# Swapping residues in a nanobody against a phage terminase subunit

The target is a P27 family phage terminase small subunit, possibly just one domain of it: MTESTNPKPPAGLSKRAQALWSATVSTVSLAAAELELLRHACVALDRCDEAAEVLARDGVVVTDRYGSPKQHPAADVEARNKALFARLVAQLGIEAPSSPKRVRRPASGPLAVDVPPRPAGVTAEPRERIRLA

The starting binder is a nanobody (VHH) of 122 residues: QVQLQESGGGLVQPGGSLRLSCSASGSDVDDLSMGWYRQALGKQRELVANIFRSGRTLYIDSVKGRFTISRDNAKNMVYLQMNSLKPEDTAVYFCNAVEFPATGFGPTGNYWGQGTQVTVSS

Structure prediction before any mutation:
């Protein structure tokens, strides 16, 4: 018998993306459609990292077959996956990694205690879905 | 802080095989994006193959179907199995590792081994 009833991470994710998956499903009960969004967010995180590595090696400008400079295709991959990741994280109601610091999952297993990011001007409501426990 | 050590280079006849090994210390290999580059005499260093943290692999066209990059997390090793070797594959082969932060985007470290010579002589 497994120690967890939570859905397992999809195959083909980095440890970083698996940690995001596991932390999310251990603190929030997600419907099937939301699990699919989470899968896409995890994949987007990895694609973004992989594109960044390609750009670091090759530079952001490459030469086309006519010898003219053009943007490296990985720049588009990186930008689209950063944006996709941010949208999916927001749609799922979990904190984006590039947000102001502070609210870290204190440990990947235990509940992340919701720390209000700002007091004034914030509706208190949305946290039920996103604040995880 | 990551240290890389290559081995497995040598002299081989065309059509032969070699397996390059890269041992890593200072980090787990599945936390790194790791790959093999090569530099032929008088040429720029070029990517040969990479294995990303996710396990996805990337190869340049001239080695697809002949070379296989793989990772053994238990031994903390990355390998390049090189089959059907050609004289054009002669080069110094370097192991490379790219480190990423726990949070945020973009690489934080880029590490190289000392290189191992592969010579394919007809």

The site centres on a helical stretch of the target, where acidic D46, D49, E50 and E53 lie among R47, V54, A56 and R57. Nearby are the target's basic K15 and R16, and loop residues toward its C-terminus. Numbering runs sequentially along each chain, without an antibody scheme, and residues belong to the binder unless assigned to the target.

All structures and binding effects here are computational predictions, with no experiments behind them. Each mutant is built from, and compared with, the best design so far, called the parent.

## D28G

Problem: D28, in the first binding loop (CDR1), forms a salt bridge with target K15. What happens when it becomes glycine?

Solution: The modelled interface improves, and this mutant becomes the parent. G28 makes no lasting contact, the binder shifts, and D31 also loses its bridge to target K15. The contacts do not explain the gain.

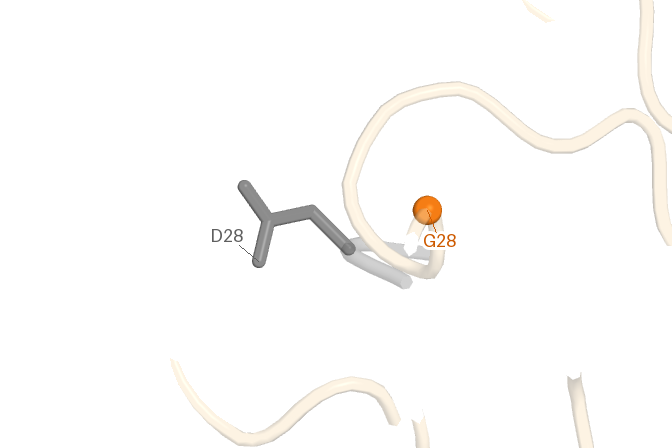
D28G with the old binder laid onto the new pose, the old side chain gray and the new residue orange; target residues, otherwise blue, are too distant to be drawn. Here and below, any dashes link polar atoms that lie close in one sampled model; the text follows the consensus of the predictions, so the two can differ.

## F52G

Problem: F52 in CDR2 rests against target E50 and E53. How does glycine fare in its place?

Solution: The modelled interface deteriorates sharply, so F52 stays. The mutant cannot be placed reliably on the target. The ring probably provides a broad surface for the carbon stems of the glutamates, and glycine may also loosen the loop.

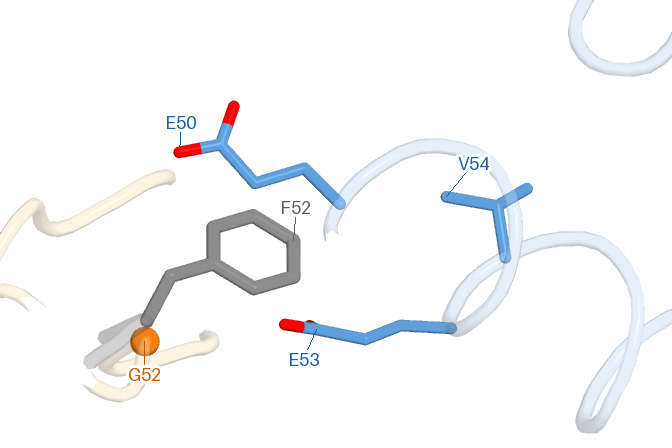
F52G with target E50, E53 and V54.

## G106R

Problem: G106 in CDR3 has no consistent partner on the target. What does arginine do here?

Solution: The swap is dropped after a large deterioration of the modelled interface. No trustworthy binding arrangement emerges. The loop may need glycine's small size or backbone freedom, though no contact confirms that.

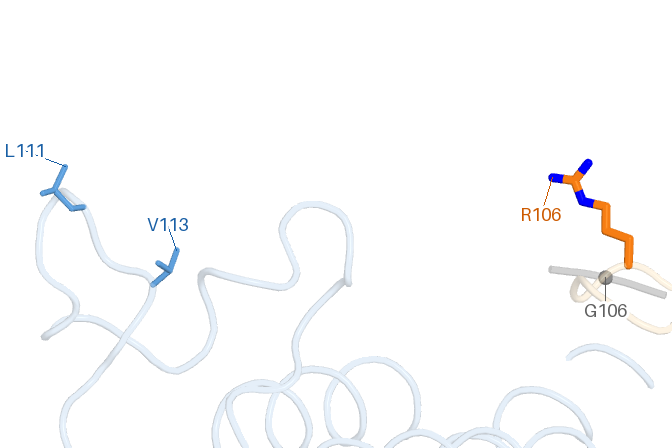
G106R with target L111 and V113.

## N50I

Problem: N50 in CDR2 hydrogen-bonds to target R57. What follows from a swap to nonpolar isoleucine?

Solution: The modelled interface holds about level, and the parent is kept. The binder moves, leaving I50 just grazing target E53. The hydrogen bond appears dispensable in this parent.

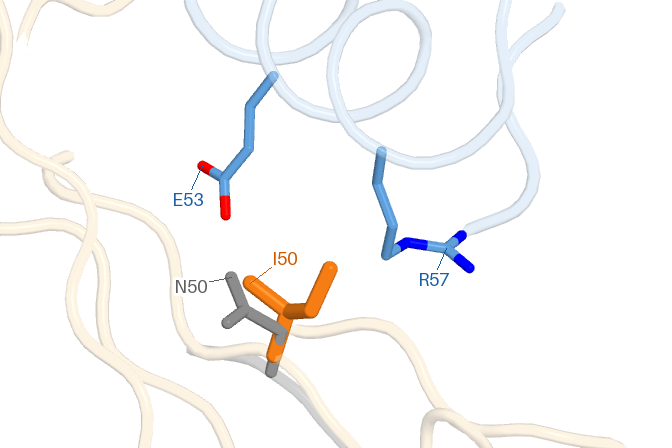
N50I with target E53 and R57.

## M34V+V98L

Problem: M34 in CDR1 has no regular contact, while V98 in CDR3 brushes target E53. What if the first shrinks to valine and the second grows to leucine?

Solution: The modelled interface improves greatly, and both swaps are carried forward. In a shifted pose, L98 lies against target R57 and V34 touches it lightly. S33 gains packing with target E53 and a backbone hydrogen bond to target R57, and D31 recovers its bridge to target K15. Some contacts go, including Y37's packing with target R57 and R53's bridge to target D49. Leucine's reach may help seat the binder on the helix, but neither swap is tested alone.

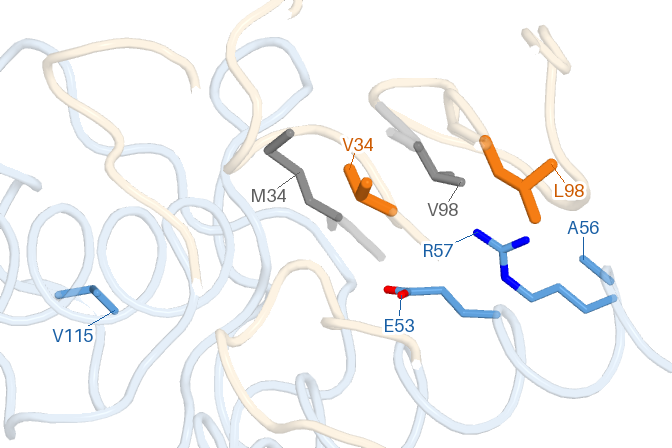
M34V+V98L with target E53, A56, R57 and V115.

## V34W+F105W

Problem: V34 skims target R57, and F105 in CDR3 has no steady partner in this parent. How are two tryptophans received?

Solution: The modelled interface deteriorates heavily, and neither is kept. W34 makes a backbone hydrogen bond to target R57 and W105 meets target K82. However, Y37 and N50 lose their hydrogen bonds to target R57, and D31 its bridge to target K15. The added bulk plausibly pushes the binder into a poorer position.

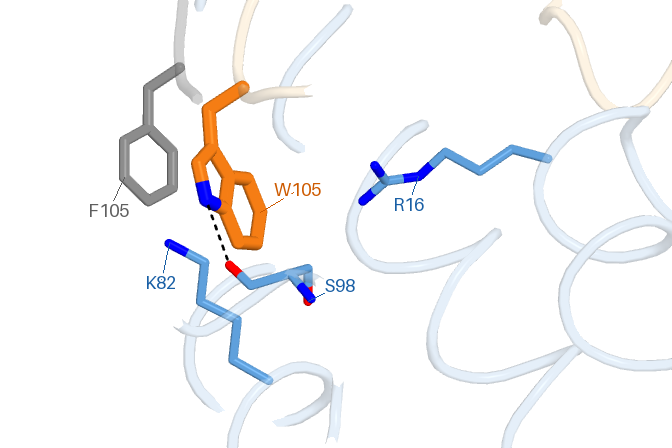
F105W with target R16, K82 and S98.

## D31N+S54N

Problem: D31 in CDR1 lies against target K15 and pairs with its charge. S54 in CDR2 sits against target D46 and E50, hydrogen-bonding to the latter. What does asparagine at both positions bring?

Solution: It brings a steep deterioration of the modelled interface, and the parent stands. No dependable pose is found. N31 cannot form a salt bridge and N54 may crowd a tight spot, so either could be responsible.

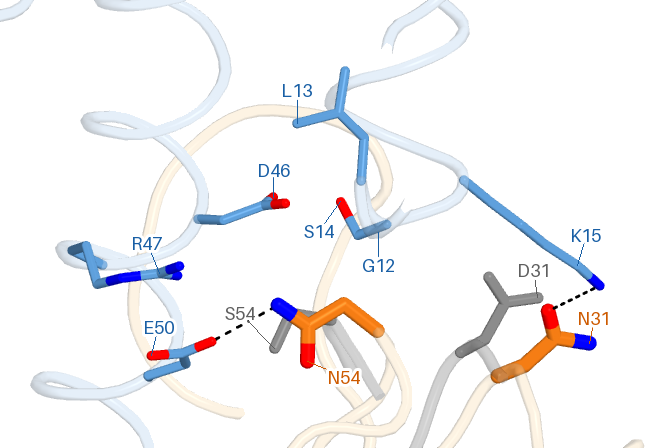
D31N+S54N with target residues including K15, D46, R47 and E50.

## S33L

Problem: S33 in CDR1 touches and hydrogen-bonds to target E53, and has a backbone hydrogen bond with target R57. How does leucine compare?

Solution: Serine stays, because the modelled interface deteriorates markedly. L33 still touches target E53, but both hydrogen bonds vanish and the binder shifts. A small polar side chain seems better suited to this spot between two charged residues.

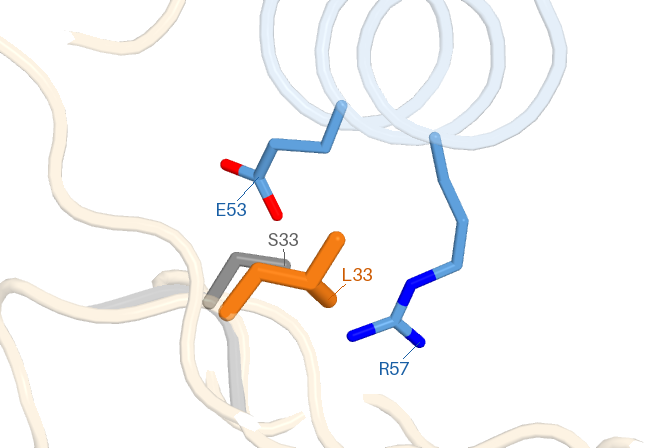
S33L with target E53 and R57.

## R53I+F105Q

Problem: R53 in CDR2 lies along target D49 and E53, with a salt bridge and a backbone hydrogen bond to the latter. F105 has no stable contact. What comes of isoleucine and glutamine, respectively?

Solution: The modelled interface deteriorates badly, and the pair is discarded. I53 keeps the packing and backbone bond with target E53, while Q105 finds no partner. Removing a positive charge from an acidic patch is the likely cost, although the swap at 105 may contribute.

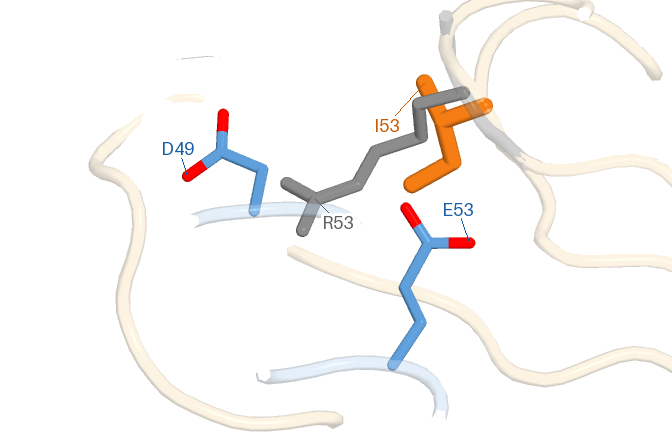
R53I with target D49 and E53.

## D30Y

Problem: D30 in CDR1 presses against target K15 and forms a salt bridge with it. What is the effect of tyrosine?

Solution: By a wide margin, the modelled interface deteriorates, so D30 remains. Y30 makes only a backbone hydrogen bond to target K15, and D31 loses its bridge too. This single swap suggests that the neighbouring aspartates hold the lysine together.

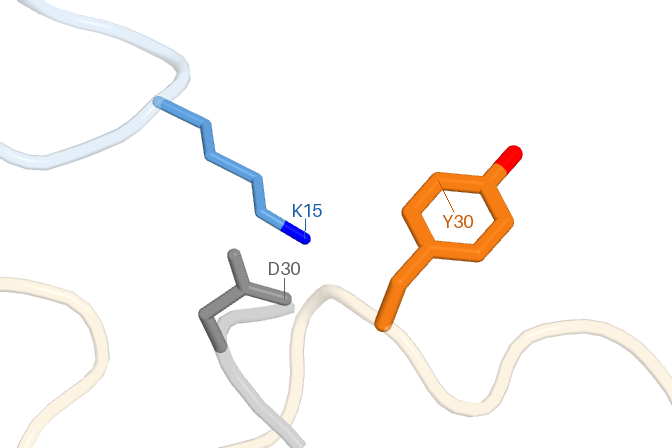
D30Y with target K15, the old binder laid onto the new pose.

## N50I+F100N

Problem: N50 hydrogen-bonds to target R57, and F100 in CDR3 covers target E53 and A56. How does isoleucine at 50 combine with asparagine at 100?

Solution: The modelled interface deteriorates strongly, leaving the parent in place. I50 leans on target R57, and N100 touches and hydrogen-bonds to target E53. The binder shifts and D31's bridge to target K15 breaks. Since N50I alone is neutral in an earlier parent, suspicion falls on the missing ring, without proof.

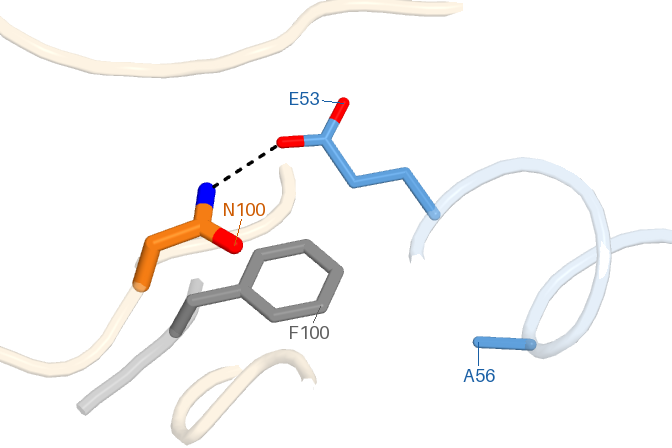
F100N with target E53 and A56.

## G28D

Problem: G28 makes no lasting contact. What happens if the original aspartate returns in the current parent?

Solution: The modelled interface is essentially unchanged, and G28 is retained. D28 bridges to target K15 again. With D30 and D31 already engaging that lysine, another acid may have little to add.

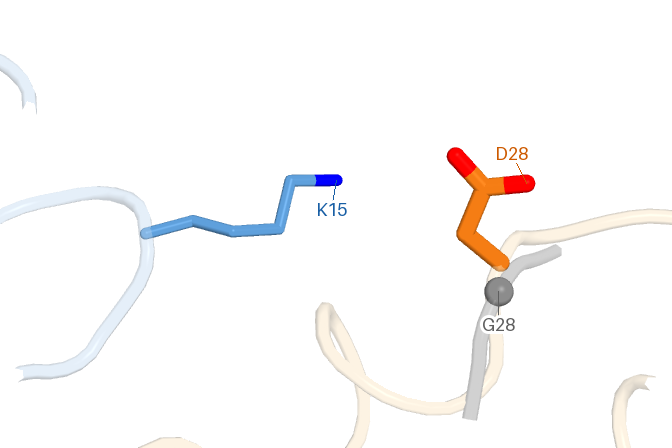
G28D with target K15.

## D31L+R56F

Problem: D31 touches and bridges to target K15. R56 in CDR2 lies against target E50 and R47, forming a salt bridge with the first while close to the like charge of the second. What if they become leucine and phenylalanine?

Solution: A large deterioration of the modelled interface rules the pair out. L31 still touches target K15 and F56 touches target E50, but both salt bridges are gone. Packing and relief from repulsion apparently cannot make up for them, though the individual costs are unknown.

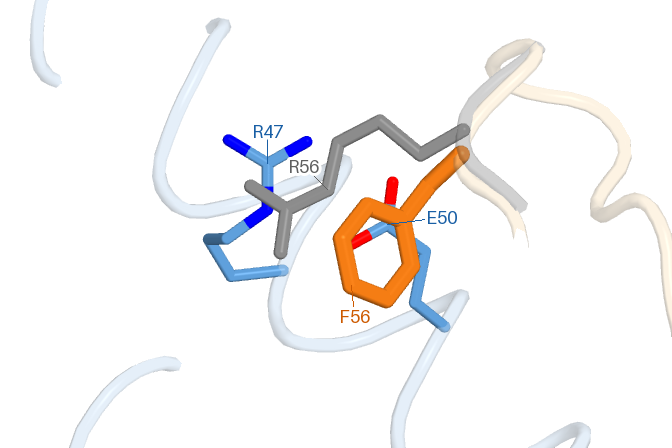
R56F with target R47 and E50.

## D30W+R56D

Problem: D30 pairs with target K15, and R56 pairs with target E50 beside target R47. How do tryptophan at 30 and a reversed charge at 56 fare?

Solution: The modelled interface deteriorates severely, and the parent is kept. The mutant has no convincing placement. D56 could in principle attract target R47, but it probably faces repulsion from target E50, while W30 gives up the charge that suits the lysine.

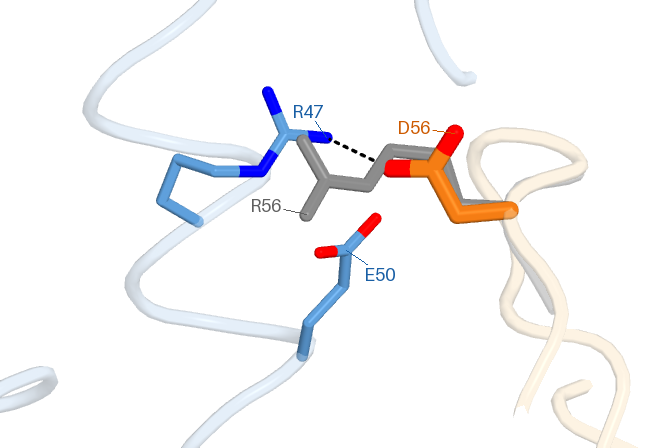
R56D with target R47 and E50.

## N50I+L58A

Problem: N50 hydrogen-bonds to target R57, and L58, also in CDR2, grazes target V54. What does isoleucine at 50 do alongside alanine at 58?

Solution: The modelled interface improves, making this mutant the parent. The binder shifts so that I50 rests on target I130, while A58 lightly meets target I130 and R131. Target R57 loses its hydrogen bond from Y37 but gains one from S33, along with packing from Y37 and L47. Trimming residue 58 may let the target's C-terminal loop reach the isoleucine. L58A is not tested alone, so that cooperation remains an inference.

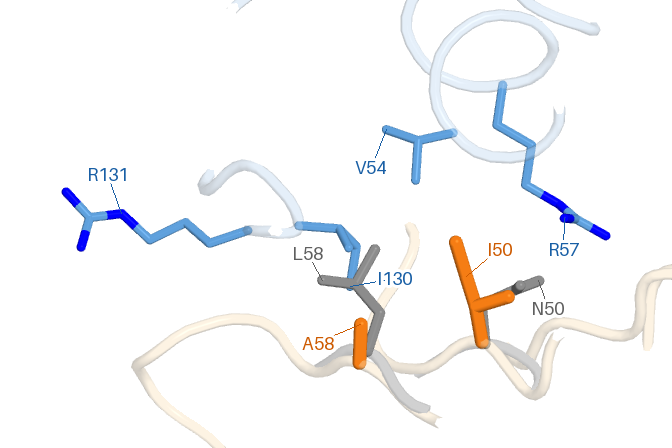
N50I+L58A with target V54, R57, I130 and R131, the old binder laid onto the new pose.

## L98E+P107Y

Problem: In CDR3, L98 lies against target R57 and P107 against target A56. What do glutamate and tyrosine change?

Solution: The modelled interface deteriorates substantially, and both swaps are dropped. E98 adds a salt bridge to target R57 and Y107 still touches target A56, but the binder moves and D31 loses its hold on target K15. The new bridge may not repay that loss, and removing proline could also unsettle the loop.

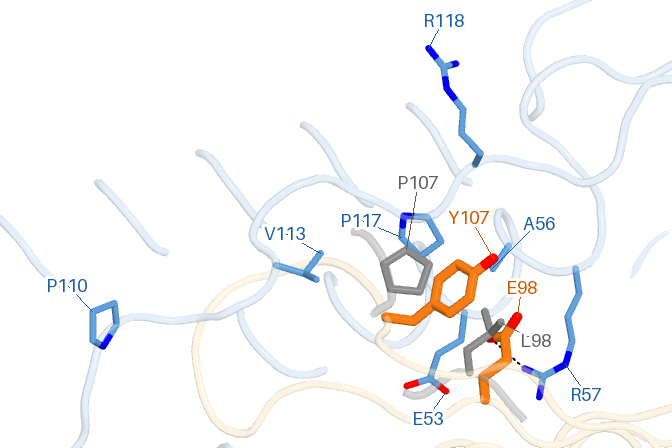
L98E+P107Y with target residues including E53, A56 and R57.

## S54T

Problem: S54 nestles against target D46 and E50 and hydrogen-bonds to the latter. What difference does threonine's extra methyl group make?

Solution: The modelled interface deteriorates sharply, so serine stays. T54 keeps those contacts and adds target S14, but packing is lost between R53 and target D49 and between D31 and target K15. The space may be too tight for anything larger, which would also fit the mutant containing S54N.

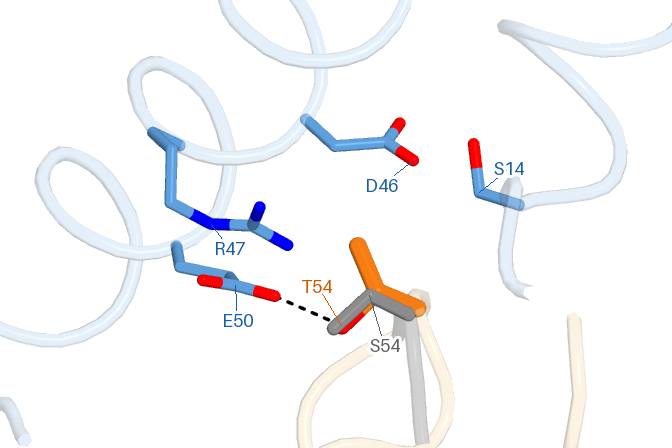
S54T with target S14, D46, R47 and E50.

## S33E+N110Y

Problem: S33 hydrogen-bonds to target E53 and R57, and N110 in CDR3 touches target V113. What results from glutamate at 33 and tyrosine at 110?

Solution: The modelled interface deteriorates greatly, and neither swap is kept. E33 bridges to target R57 but sits near the like charge of target E53, while Y110 has no steady partner. Y37 and L47 stop packing against target R57. As with S33L, a larger residue at 33 may fit poorly, though the lost contact at 110 could matter too.

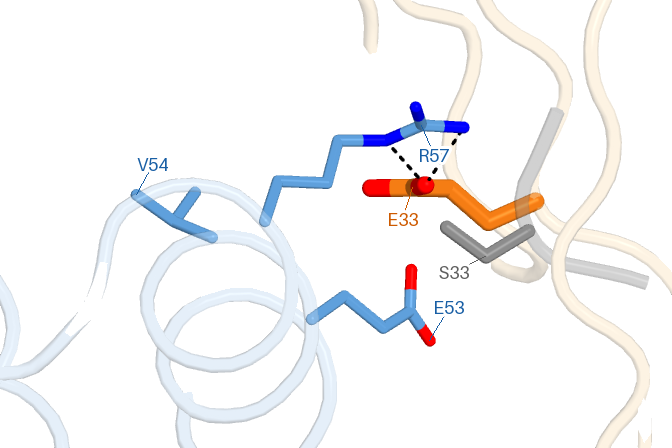
S33E with target E53, V54 and R57.

## The resulting design: D28G+M34V+N50I+L58A+V98L

The best design overall is: QVQLQESGGGLVQPGGSLRLSCSASGSGVDDLSVGWYRQALGKQRELVAIIFRSGRTAYIDSVKGRFTISRDNAKNMVYLQMNSLKPEDTAVYFCNALEFPATGFGPTGNYWGQGTQVTVSS

Its modelled interface improves greatly on the starting one and is predicted with confidence.

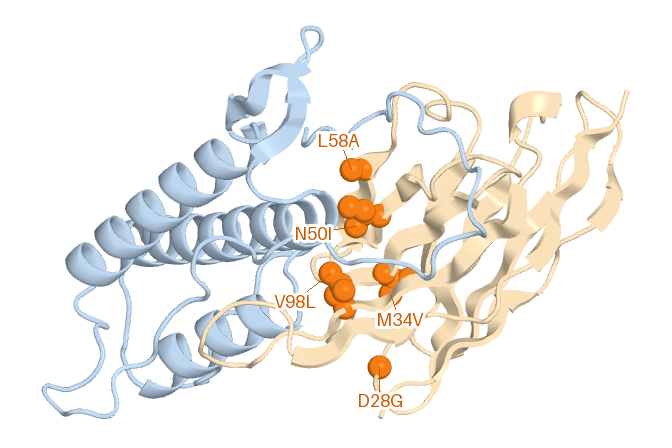
The whole final complex, with the target pale blue, the binder pale orange and the side chains that differ from the start as orange spheres.

## What this target wants from a binder

The predictions favor matching charges at two places: aspartates at 30 and 31 for target K15, and arginines at 53 and 56 for target D49, E50 and E53. Close to the helix, they favor small, hydrogen-bonding serines at 33 and 54, an aromatic ring at 52 and probably another at 100.

Around target R57, the preferred model uses packing from Y37, L47 and L98, with valine at 34 and hydrogen bonds from S33 and N96. Nonpolar L47, I50 and I60 meet target I130, in a design with a small residue at 58. The framework extends this surface, with K43 bridging to target E125 and W112 resting on target V115.

The predictions argue against enlarging the serines, stripping the ring from 52, putting arginine at 106 or removing the charges at 30, 31, 53 and 56, although several of those lessons rest on paired swaps. They also give little reason to chase a salt bridge for its own sake: mutants that add one at 28, 33 or 98 bring no predicted gain.